Designing an antibody Fv against a Sphingobium DnaA C-terminal domain-containing protein

The target is a chromosomal replication initiator DnaA C-terminal domain-containing protein from Sphingobium.

Target sequence (residues named without a prefix): MVERKQYCRQCEARVTLTEASRCASRFCKVKQDWPVTSARYTSPELLAVVANAELVICRLIFRAADGSSDKVAAIRGSSTARGLCDIRMAIIHEAKRLEYSYHKIARAMNRAHPTVMHGHRISRRLYVDDADFRARCDALSVEAA

Starting Fv (heavy chain H: and light chain L:, each numbered sequentially): VH: EVQLVESGGGLIQPGGSLRLSCAASGFTFSRYEMSWVRQAPGKGLEWVSVIYRTKSTYYADSVKGRFTISRDNSKNTLYLQMNSLRAEDTAVYYCARQPYYFGMDVWGQGTTVTVSS VL: DIQLTQSPSFLSASVGDRVTITCRASQGIDFDLAWYQQKPGKAPKLLIYAASKLASGVPSRFSGSGSGTEFTLTISSLQPEDFATYYCLHSGNESTFGLGTKVEIK

Predicted starting complex, target first:
């Protein structure tokens, strides 16, 4: 998908969201005006900046999406398709395994805090009971060297 | 074969220090939480400490401030540094592998620590 | 702090008996409870994890049930090799064992 340009007063130019993500100013209008819930993010770094979210959690989202910005938007969107719900639960599970708070996960996932808590509770049961779900979680895992 | 072997136990005077080691083999050590559990003579099991694969650590209140759990993933080895030892620390010390949610599924045979004047 | 109250502390039984051991948590712990068997001079052996899941190699006469605050370990027909001490375990960030239930020959 081709990124559209918007005028940014801090950059004094028309820039894409990707270009604006490199702007040092936290008050960059292109970053501030991009609606988080409808945006197509091209990298986890961009998502982390625009959503004010933990980079590690954003990387989990992109890994679960196989790098597809359309799938990242679907994961952060409202669809209740089972495949997306399973993916969301795997991301939540692995972010909690890394000891991130529900608040930080909710921000990165574009979800309400109670929804993340509920998803985590279900994901714990699935991790124990469902070998396919467990394999998905383990594939998302970030390991220390 | 998944195996854990503890070492470093012995007789020590109160106030002394010991370092326990647990050599792991047969599995990807860096992917597991690892724990120490102890059992005083004739008593039940007492959890001592855990180290997560993130290297976050937690301790039982009875050892907090005196014991330090650590791991060296390059050597597949878990450690427990025990300082300011007391008579009540006398126990068999087990290391255990703790897969996430699956309980402590593999245990070593233990190493005995005796704290006595 | 989570406390586990295990009962009974001591149980005398015959081969073939149905044995039930309980573990009560001071707070809700969902399904985060495991059961262990320990024989003298040996390391503990995992029997049940996640409240009700049978560990690999454990005979089907062992079963676990419960959630929240009350959990049971059941041995449907006690065998000679089942005379041992049994412990429940809760594993959160910190872990806690119950005090144990010793099962002896009547």
């Amino acid at each position: 998908m081709v990124e559209r340009k918007q005028y940014c007063r801090q950059c004094e130019a028309r820039v894409t969201l990707t270009e604006a993500s490199r702007c040092a100013s936290r008050f960059c209008k292109v970053k501030q005006d991009w609606p988080v819930t409808s945006a197509r993010y091209t990298s986890p770094e961009l998502l982390a900046v625009v959503a004010n979210a933990e980079l590690v959690i954003c990387r989990l989202i992109f890994r679960a999406a196989d790098g597809s910005s359309d799938k990242v938007a679907a994961i952060r969107g409202s669809s209740t398709a089972r495949g997306l719900c399973d993916i969301r639960m795997a991301i939540i599970h692995e972010a909690k395994r890394l000891e991130y708070s529900y608040h930080k996960i909710a921000r990165a996932m574009n979800r309400a805090h109670p929804t993340v808590m509920h998803g985590h509770r279900i994901s714990r049961r699935l991790y124990v009971d469902d070998a396919d779900f467990r394999a998905r979680c383990d594939a998302l895992s970030v390991e220390a060297a | 074969e998944v195996q854990l072997v503890e070492s470093g136990g012995g007789l020590i005077q109160p106030g002394g220090s010991l370092r326990l080691s647990c050599a792991a083999s047969g599995f990807t050590f860096s992917r597991y939480e690892m724990s120490w559990v102890r059992q005083a003579p004739g008593k039940g099991l007492e959890w001592v400490s855990v180290i997560y694969r993130t290297k976050s650590t937690y301790y039982a209140d009875s050892v907090k401030g005196r014991f330090t759990i650590s791991r060296d993933n390059s050597k597949n080895t878990l450690y427990l540094q025990m300082n300011s030892l007391r008579a009540e620390d006398t126990a068999v010390y087990y290391c255990a592998r703790q897969p996430y949610y699956f309980g402590m599924d593999v245990w070593g045979q233990g190493t005995t620590v005796t704290v006595s004047s | 702090d989570i406390q586990l109250t295990q009962s009974p502390s001591f149980l005398s039984a015959s081969v073939g008996d149905r044995v039930t051991i309980t573990c009560r948590a001071s707070q809700g712990i969902d399904f985060d409870l495991a059961w262990y068997q320990q024989k003298p001079g040996k390391a503990p052996k995992l029997l049940i994890y996640a409240a009700s899941k049978l560990a690999s190699g454990v005979p089907s006469r062992f079963s676990g049930s419960g959630s929240g605050t009350e959990f049971t370990l059941t041995i449907s027909s006690l065998q000679p090799e089942d005379f041992a001490t049994y412990y429940c375990l809760h594993s959160g960030n910190e872990s806690t064992f119950g005090l144990g239930t010793k099962v002896e020959i009547k």

Every structure and outcome below comes from a computational model, and none has been measured in a laboratory.

1. What does H:Y100N + H:Y101L + L:F31D do to the starting design? Prediction: Computed binding drops sharply, and the starting design remains the parent. In CDR-H3, H:Tyr100 lies against target His93 and Arg97, while H:Tyr101 contacts His93, Tyr127 and Val128 and hydrogen-bonds to Arg124. L:Phe31 in CDR-L1 covers Arg124, Arg125 and Val128. Without these three rings the Fv cannot be placed reliably. Lost packing is a plausible cause, but no single change can be blamed.

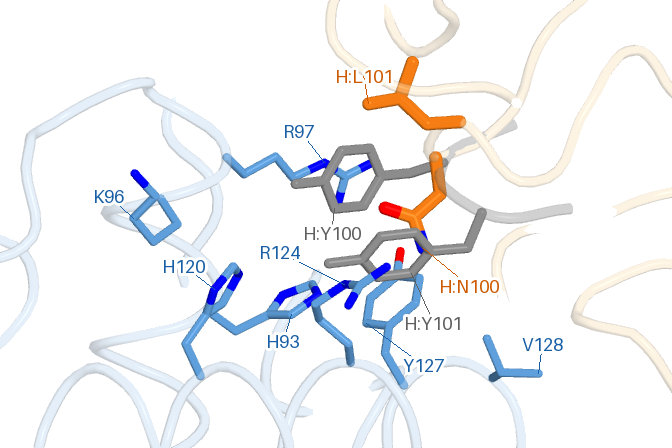
H:Y100N + H:Y101L overlaid on the parent's pose near target His93, Arg97, Arg124 and Tyr127, with old side chains gray, new ones orange and target residues blue. Each close-up shows one of several predicted models, with close polar atoms joined by dashes; the text counts only contacts that most of the models share.

2. How does L:A50Q, in CDR-L2, fare? Prediction: It is expected to impair binding severely and is dropped. The parent's small L:Ala50 rests against target Val128. Glutamine is longer and polar, but the variant has no dependable pose, so contacts cannot explain why it does poorly in this parent.

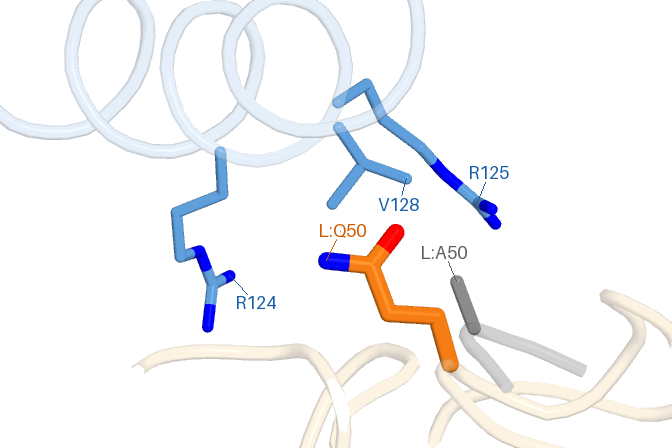
L:A50Q beside target Arg124, Arg125 and Val128.

3. What follows from H:Y58H in CDR-H2? Prediction: Computed binding goes up, and this variant becomes the parent. Histidine keeps the hydrogen bond that tyrosine makes to target Glu99, using a smaller ring. Elsewhere, H:Glu33 gains a salt bridge to Arg97 and H:Arg53 loses one to Glu94. The benefit may come from this rearrangement, since the local contact does not account for it.

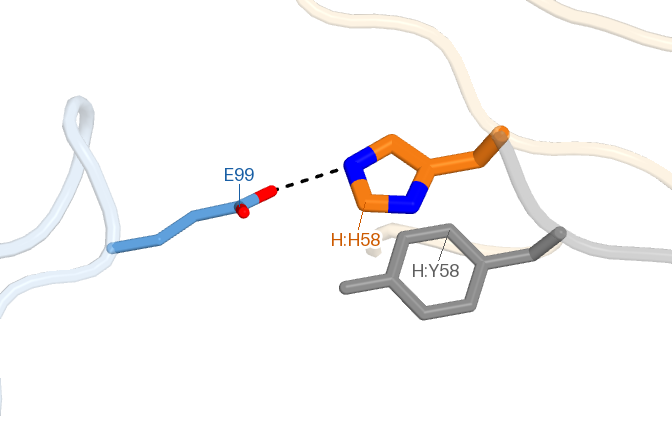
H:Y58H beside target Glu99.

4. What is the effect of L:K53S in CDR-L2? Prediction: The change is deleterious in the model, so the parent stays. L:Lys53 forms a salt bridge with target Asp129, whereas the short, neutral serine makes no lasting contact. The bridge from H:Glu33 to Arg97 also disappears. Reaching Asp129 probably takes a long, positively charged side chain.

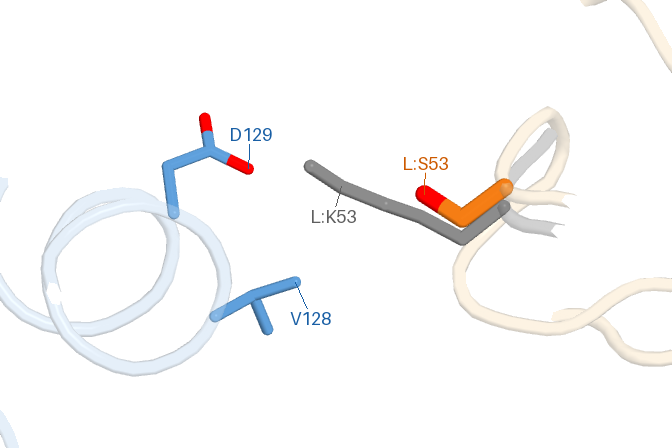
L:K53S near target Val128 and Asp129.

5. How does H:T54L + H:Y100D + H:Y101A compare with the parent? Prediction: Computed binding falls steeply, and none of the changes is kept. In the parent, H:Thr54 of CDR-H2 touches target Leu98, and the two tyrosines together cover His93, Arg97, Arg124, Tyr127 and Val128. The variant has no convincing placement. Alanine cannot reproduce the hydrogen bonds from H:Tyr101 to His93 and Arg124, which may contribute, though the three changes are not separated.

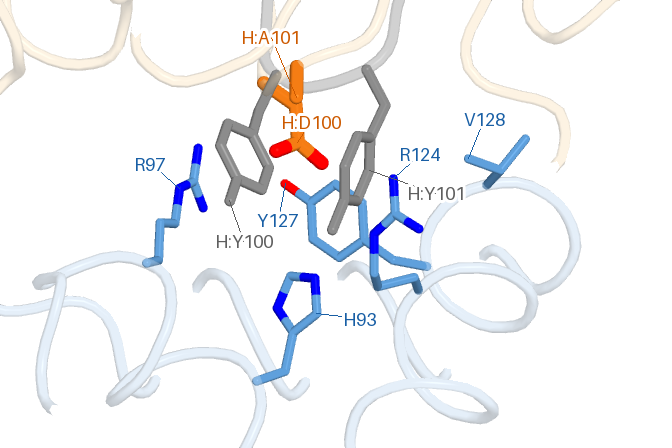
H:Y100D + H:Y101A overlaid on the parent's pose, with target His93, Arg97, Arg124, Tyr127 and Val128.

6. What happens with H:R31N + H:T54V + H:Y100S? Prediction: The combination is predicted to impair binding and is set aside. Neither arginine nor asparagine at H:31, in CDR-H1, holds a steady contact, and H:Val54 meets target Leu98 as threonine does. H:Ser100, however, only grazes Arg97 and Tyr127 and no longer reaches His93. The H:Glu33 bridge to Arg97 and the H:Tyr101 hydrogen bond to Arg124 are also lost. The missing ring is a likely cause, although this trial does not isolate it.

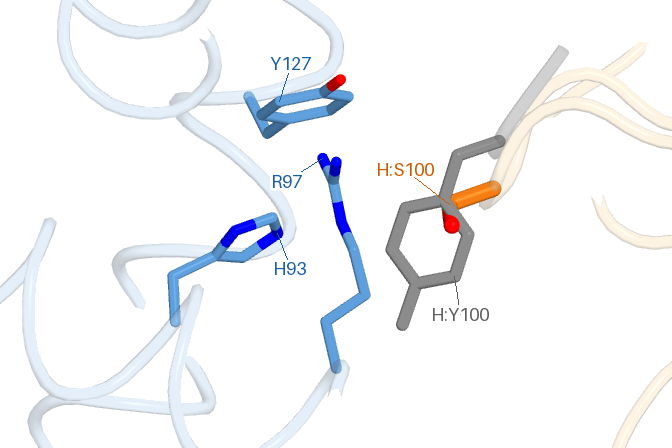
H:Y100S with target His93, Arg97 and Tyr127.

7. What comes of H:Y101E + L:A50Q + L:K53R? Prediction: Computed binding rises greatly, and all three changes pass into the new parent. H:Glu101 keeps the hydrogen bond to target His93 and forms a salt bridge with Arg124. Where alanine only brushes Val128, L:Gln50 packs against it and hydrogen-bonds to Arg125 and the Arg124 backbone. L:Arg53 preserves the Asp129 bridge, despite lying near the like charge of Arg125. Around them, L:Asp30 switches from Arg124 to Arg121 and H:Tyr52 meets Glu99, while H:Thr54 leaves Leu98 and H:Tyr100 leaves Tyr127. Since L:A50Q alone is strongly deleterious in trial 2, its effect appears to depend on the surrounding residues.

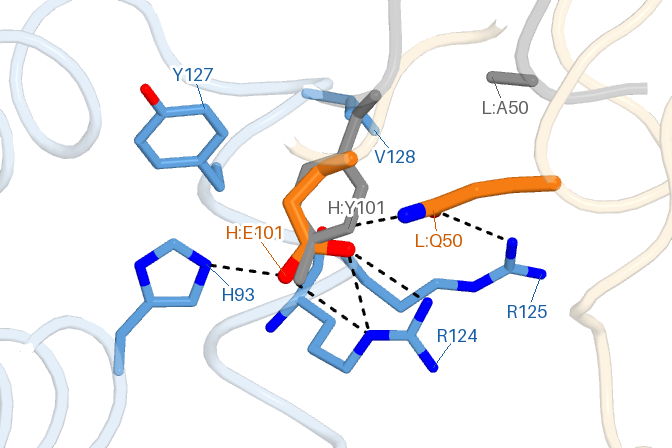
H:Y101E + L:A50Q among target His93, Arg124, Arg125, Tyr127 and Val128.

8. How does the new parent respond to H:Y100E? Prediction: Modelled binding is much weaker, so tyrosine stays. Its ring lies against target His93 and Arg97, and with glutamate the model finds no reliable pose. An acid might seem a natural partner for Arg97, but this position appears to need a broad packing surface more than an opposite charge.

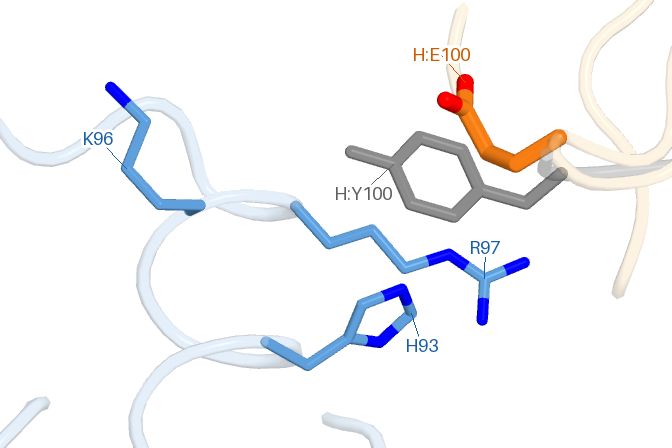
H:Y100E overlaid on the parent's pose near target His93, Lys96 and Arg97.

9. What does the reversion H:E101Y do? Prediction: It is predicted to be strongly deleterious, and glutamate is retained. Tyrosine still contacts target His93, Arg124 and Tyr127, but trades the Arg124 salt bridge and His93 hydrogen bond for a hydrogen bond to His120. L:Asp30 regains its bridge to Arg124 and stops packing against Arg121, and H:Thr54 returns to Leu98. This single change isolates H:Glu101 as important in this parent, probably because its charge complements Arg124.

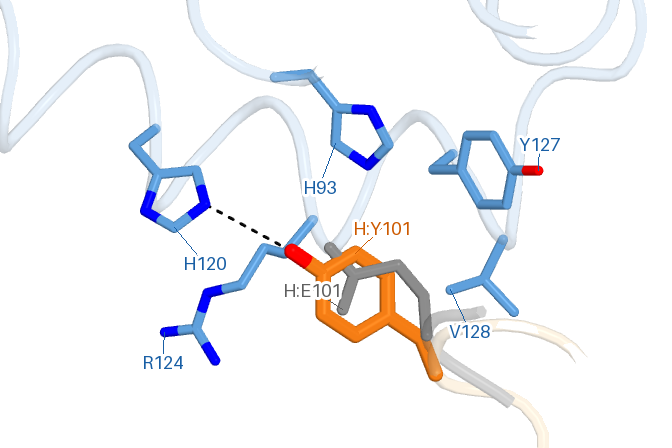
H:E101Y with target His93, His120, Arg124 and Tyr127.

10. Where does H:H58L + L:N93K lead? Prediction: Computed binding goes down, leaving the parent in place. Leucine cannot make the hydrogen bond from H:His58 to target Glu99, and the one from H:Ser56 vanishes too. Position L:93, in CDR-L3, has no persistent contact as either residue. The lost polar contacts to Glu99 are the likelier explanation, though an effect of the lysine cannot be excluded.

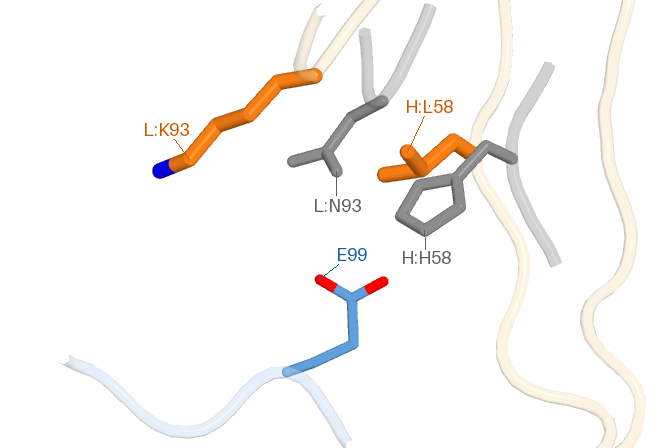
H:H58L + L:N93K, shown with target Glu99.

11. What is the result of H:F102T + L:Q50Y? Prediction: The pair is expected to impair binding greatly and is not carried forward. H:Phe102 in CDR-H3 sits against target Tyr127, Val128 and Arg134, and L:Gln50 hydrogen-bonds to Arg125 and the Arg124 backbone. The variant cannot be positioned with confidence. Threonine offers less nonpolar surface and tyrosine may not fit where glutamine does, so either or both could be responsible.

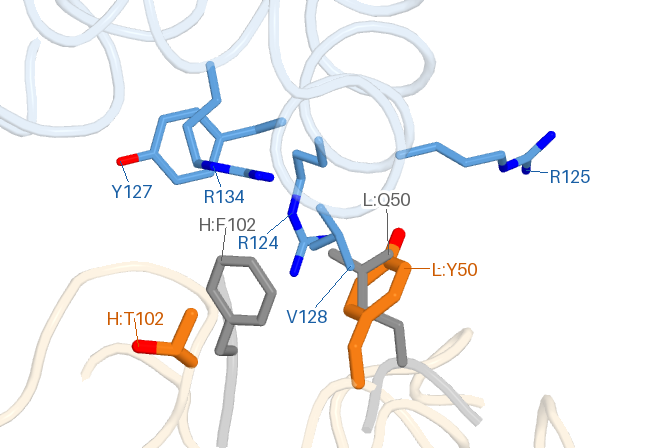
H:F102T + L:Q50Y near target Arg124, Arg125, Tyr127, Val128 and Arg134.

12. How does L:F31E affect the design? Prediction: A large fall in computed binding follows, and phenylalanine stays. The ring of L:Phe31 lies across target Arg121, Arg124 and Arg125, while the glutamate variant yields no trustworthy pose. Arginine offers flat and aliphatic surfaces as well as charge. With L:Asp30 and L:Asp32 on either side, a third acid may both remove packing and crowd negative charges together.

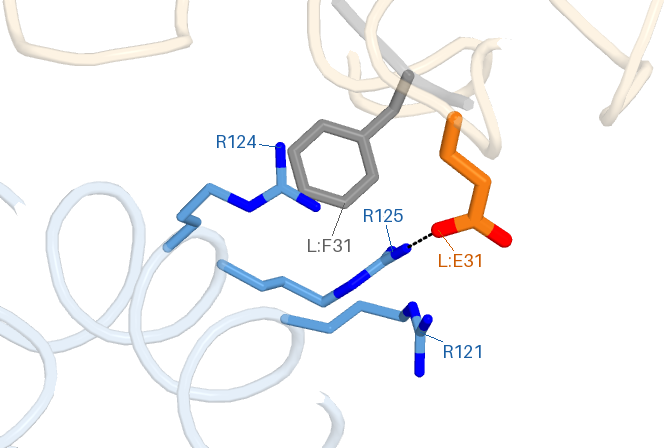
L:F31E beside target Arg121, Arg124 and Arg125.

13. What about H:R53F + H:E101Y? Prediction: Together they are highly deleterious in the model, and the parent is unchanged. H:Arg53 in CDR-H2 hydrogen-bonds to target Ser141 but sits near the like charge of Arg97. Phenylalanine would remove both features, and tyrosine cannot form the H:Glu101 salt bridge to Arg124. No clear pose emerges. Because H:E101Y alone is very costly in trial 9, little can be concluded about H:R53F.

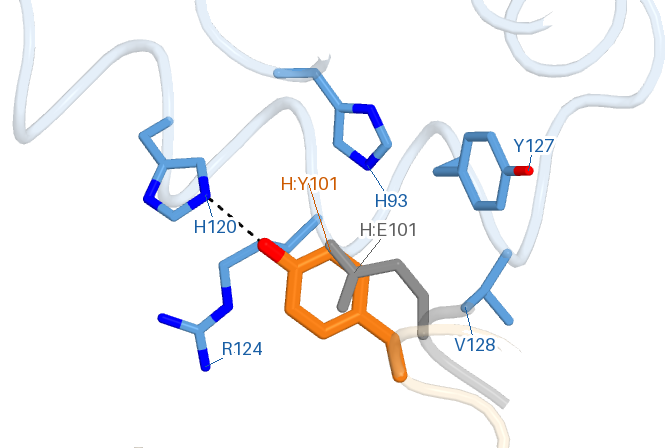
H:E101Y among target His93, His120, Arg124, Tyr127 and Val128.

14. How does H:R31T + H:Y52K turn out? Prediction: The pair is predicted to improve binding, and both changes are kept. H:Lys52 in CDR-H2 preserves tyrosine's packing against target Glu99 and adds a salt bridge to it. Position H:31 only skims Arg97 before and after. Elsewhere, L:Arg53 settles against Arg125 and H:Glu33 loses its bridge to Arg97. The new charge pair plausibly explains the gain, but neither change is tested alone.

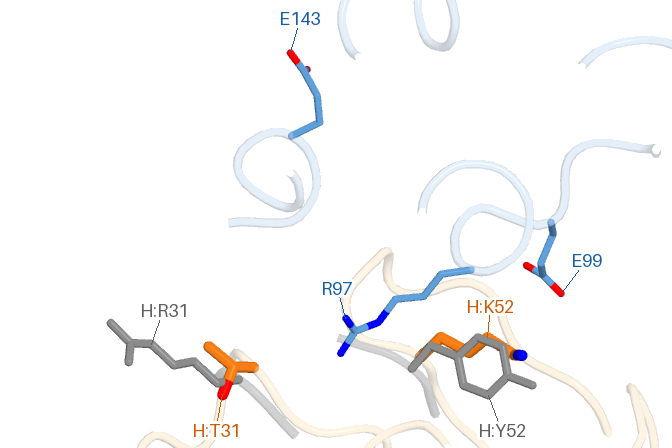
H:R31T + H:Y52K with target Arg97, Glu99 and Glu143.

The best design overall comes from trial 14 and carries H:R31T + H:Y52K + H:Y58H + H:Y101E + L:A50Q + L:K53R. Its computed binding is far better than that of the starting design, and its interface is modelled with confidence.

Final Fv: VH: EVQLVESGGGLIQPGGSLRLSCAASGFTFSTYEMSWVRQAPGKGLEWVSVIKRTKSTHYADSVKGRFTISRDNSKNTLYLQMNSLRAEDTAVYYCARQPYEFGMDVWGQGTTVTVSS VL: DIQLTQSPSFLSASVGDRVTITCRASQGIDFDLAWYQQKPGKAPKLLIYQASRLASGVPSRFSGSGSGTEFTLTISSLQPEDFATYYCLHSGNESTFGLGTKVEIK

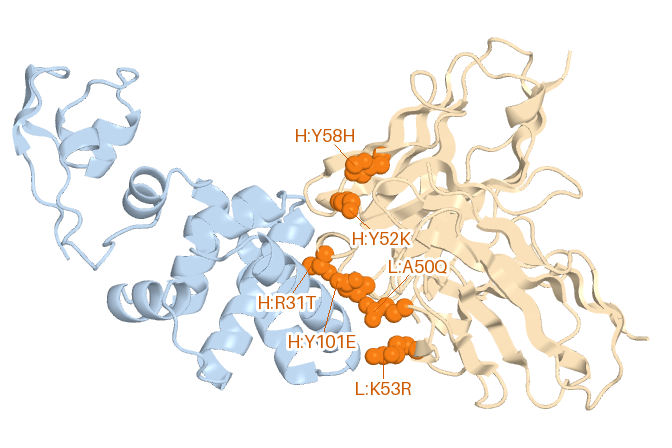
The whole final complex, with the target pale blue, the binder pale orange and side chains that differ from the start as orange spheres.

Against this target, the predictions favor aromatic packing interspersed with well-placed charges. In CDR-H3, they favor H:Tyr100 against target His93 and Arg97, the acid H:Glu101 paired with Arg124, and H:Phe102 against Tyr127, Val128 and Arg134. CDR-L1 meets the target's arginine cluster with the ring of L:Phe31, flanked by L:Asp30 bridging to Arg121 and L:Asp32 to Arg124.

Target Glu99 is best served by a positive charge and hydrogen-bond donors, here H:Lys52, H:Ser56 and H:His58, and Asp129 by a long basic residue at L:53. L:Gln50 supplies hydrogen bonds at Arg124 and Arg125, but it features in an improvement only alongside H:Glu101 and L:Arg53.

The predictions argue against small or acidic residues at H:100, an acid at L:31, serine at L:53 and a return to tyrosine at H:101. Less directly, they also disfavor a nonpolar residue at H:58. Even on this arginine-rich surface, exchanging a ring for an acid is favored at only one of the three positions where it is tried.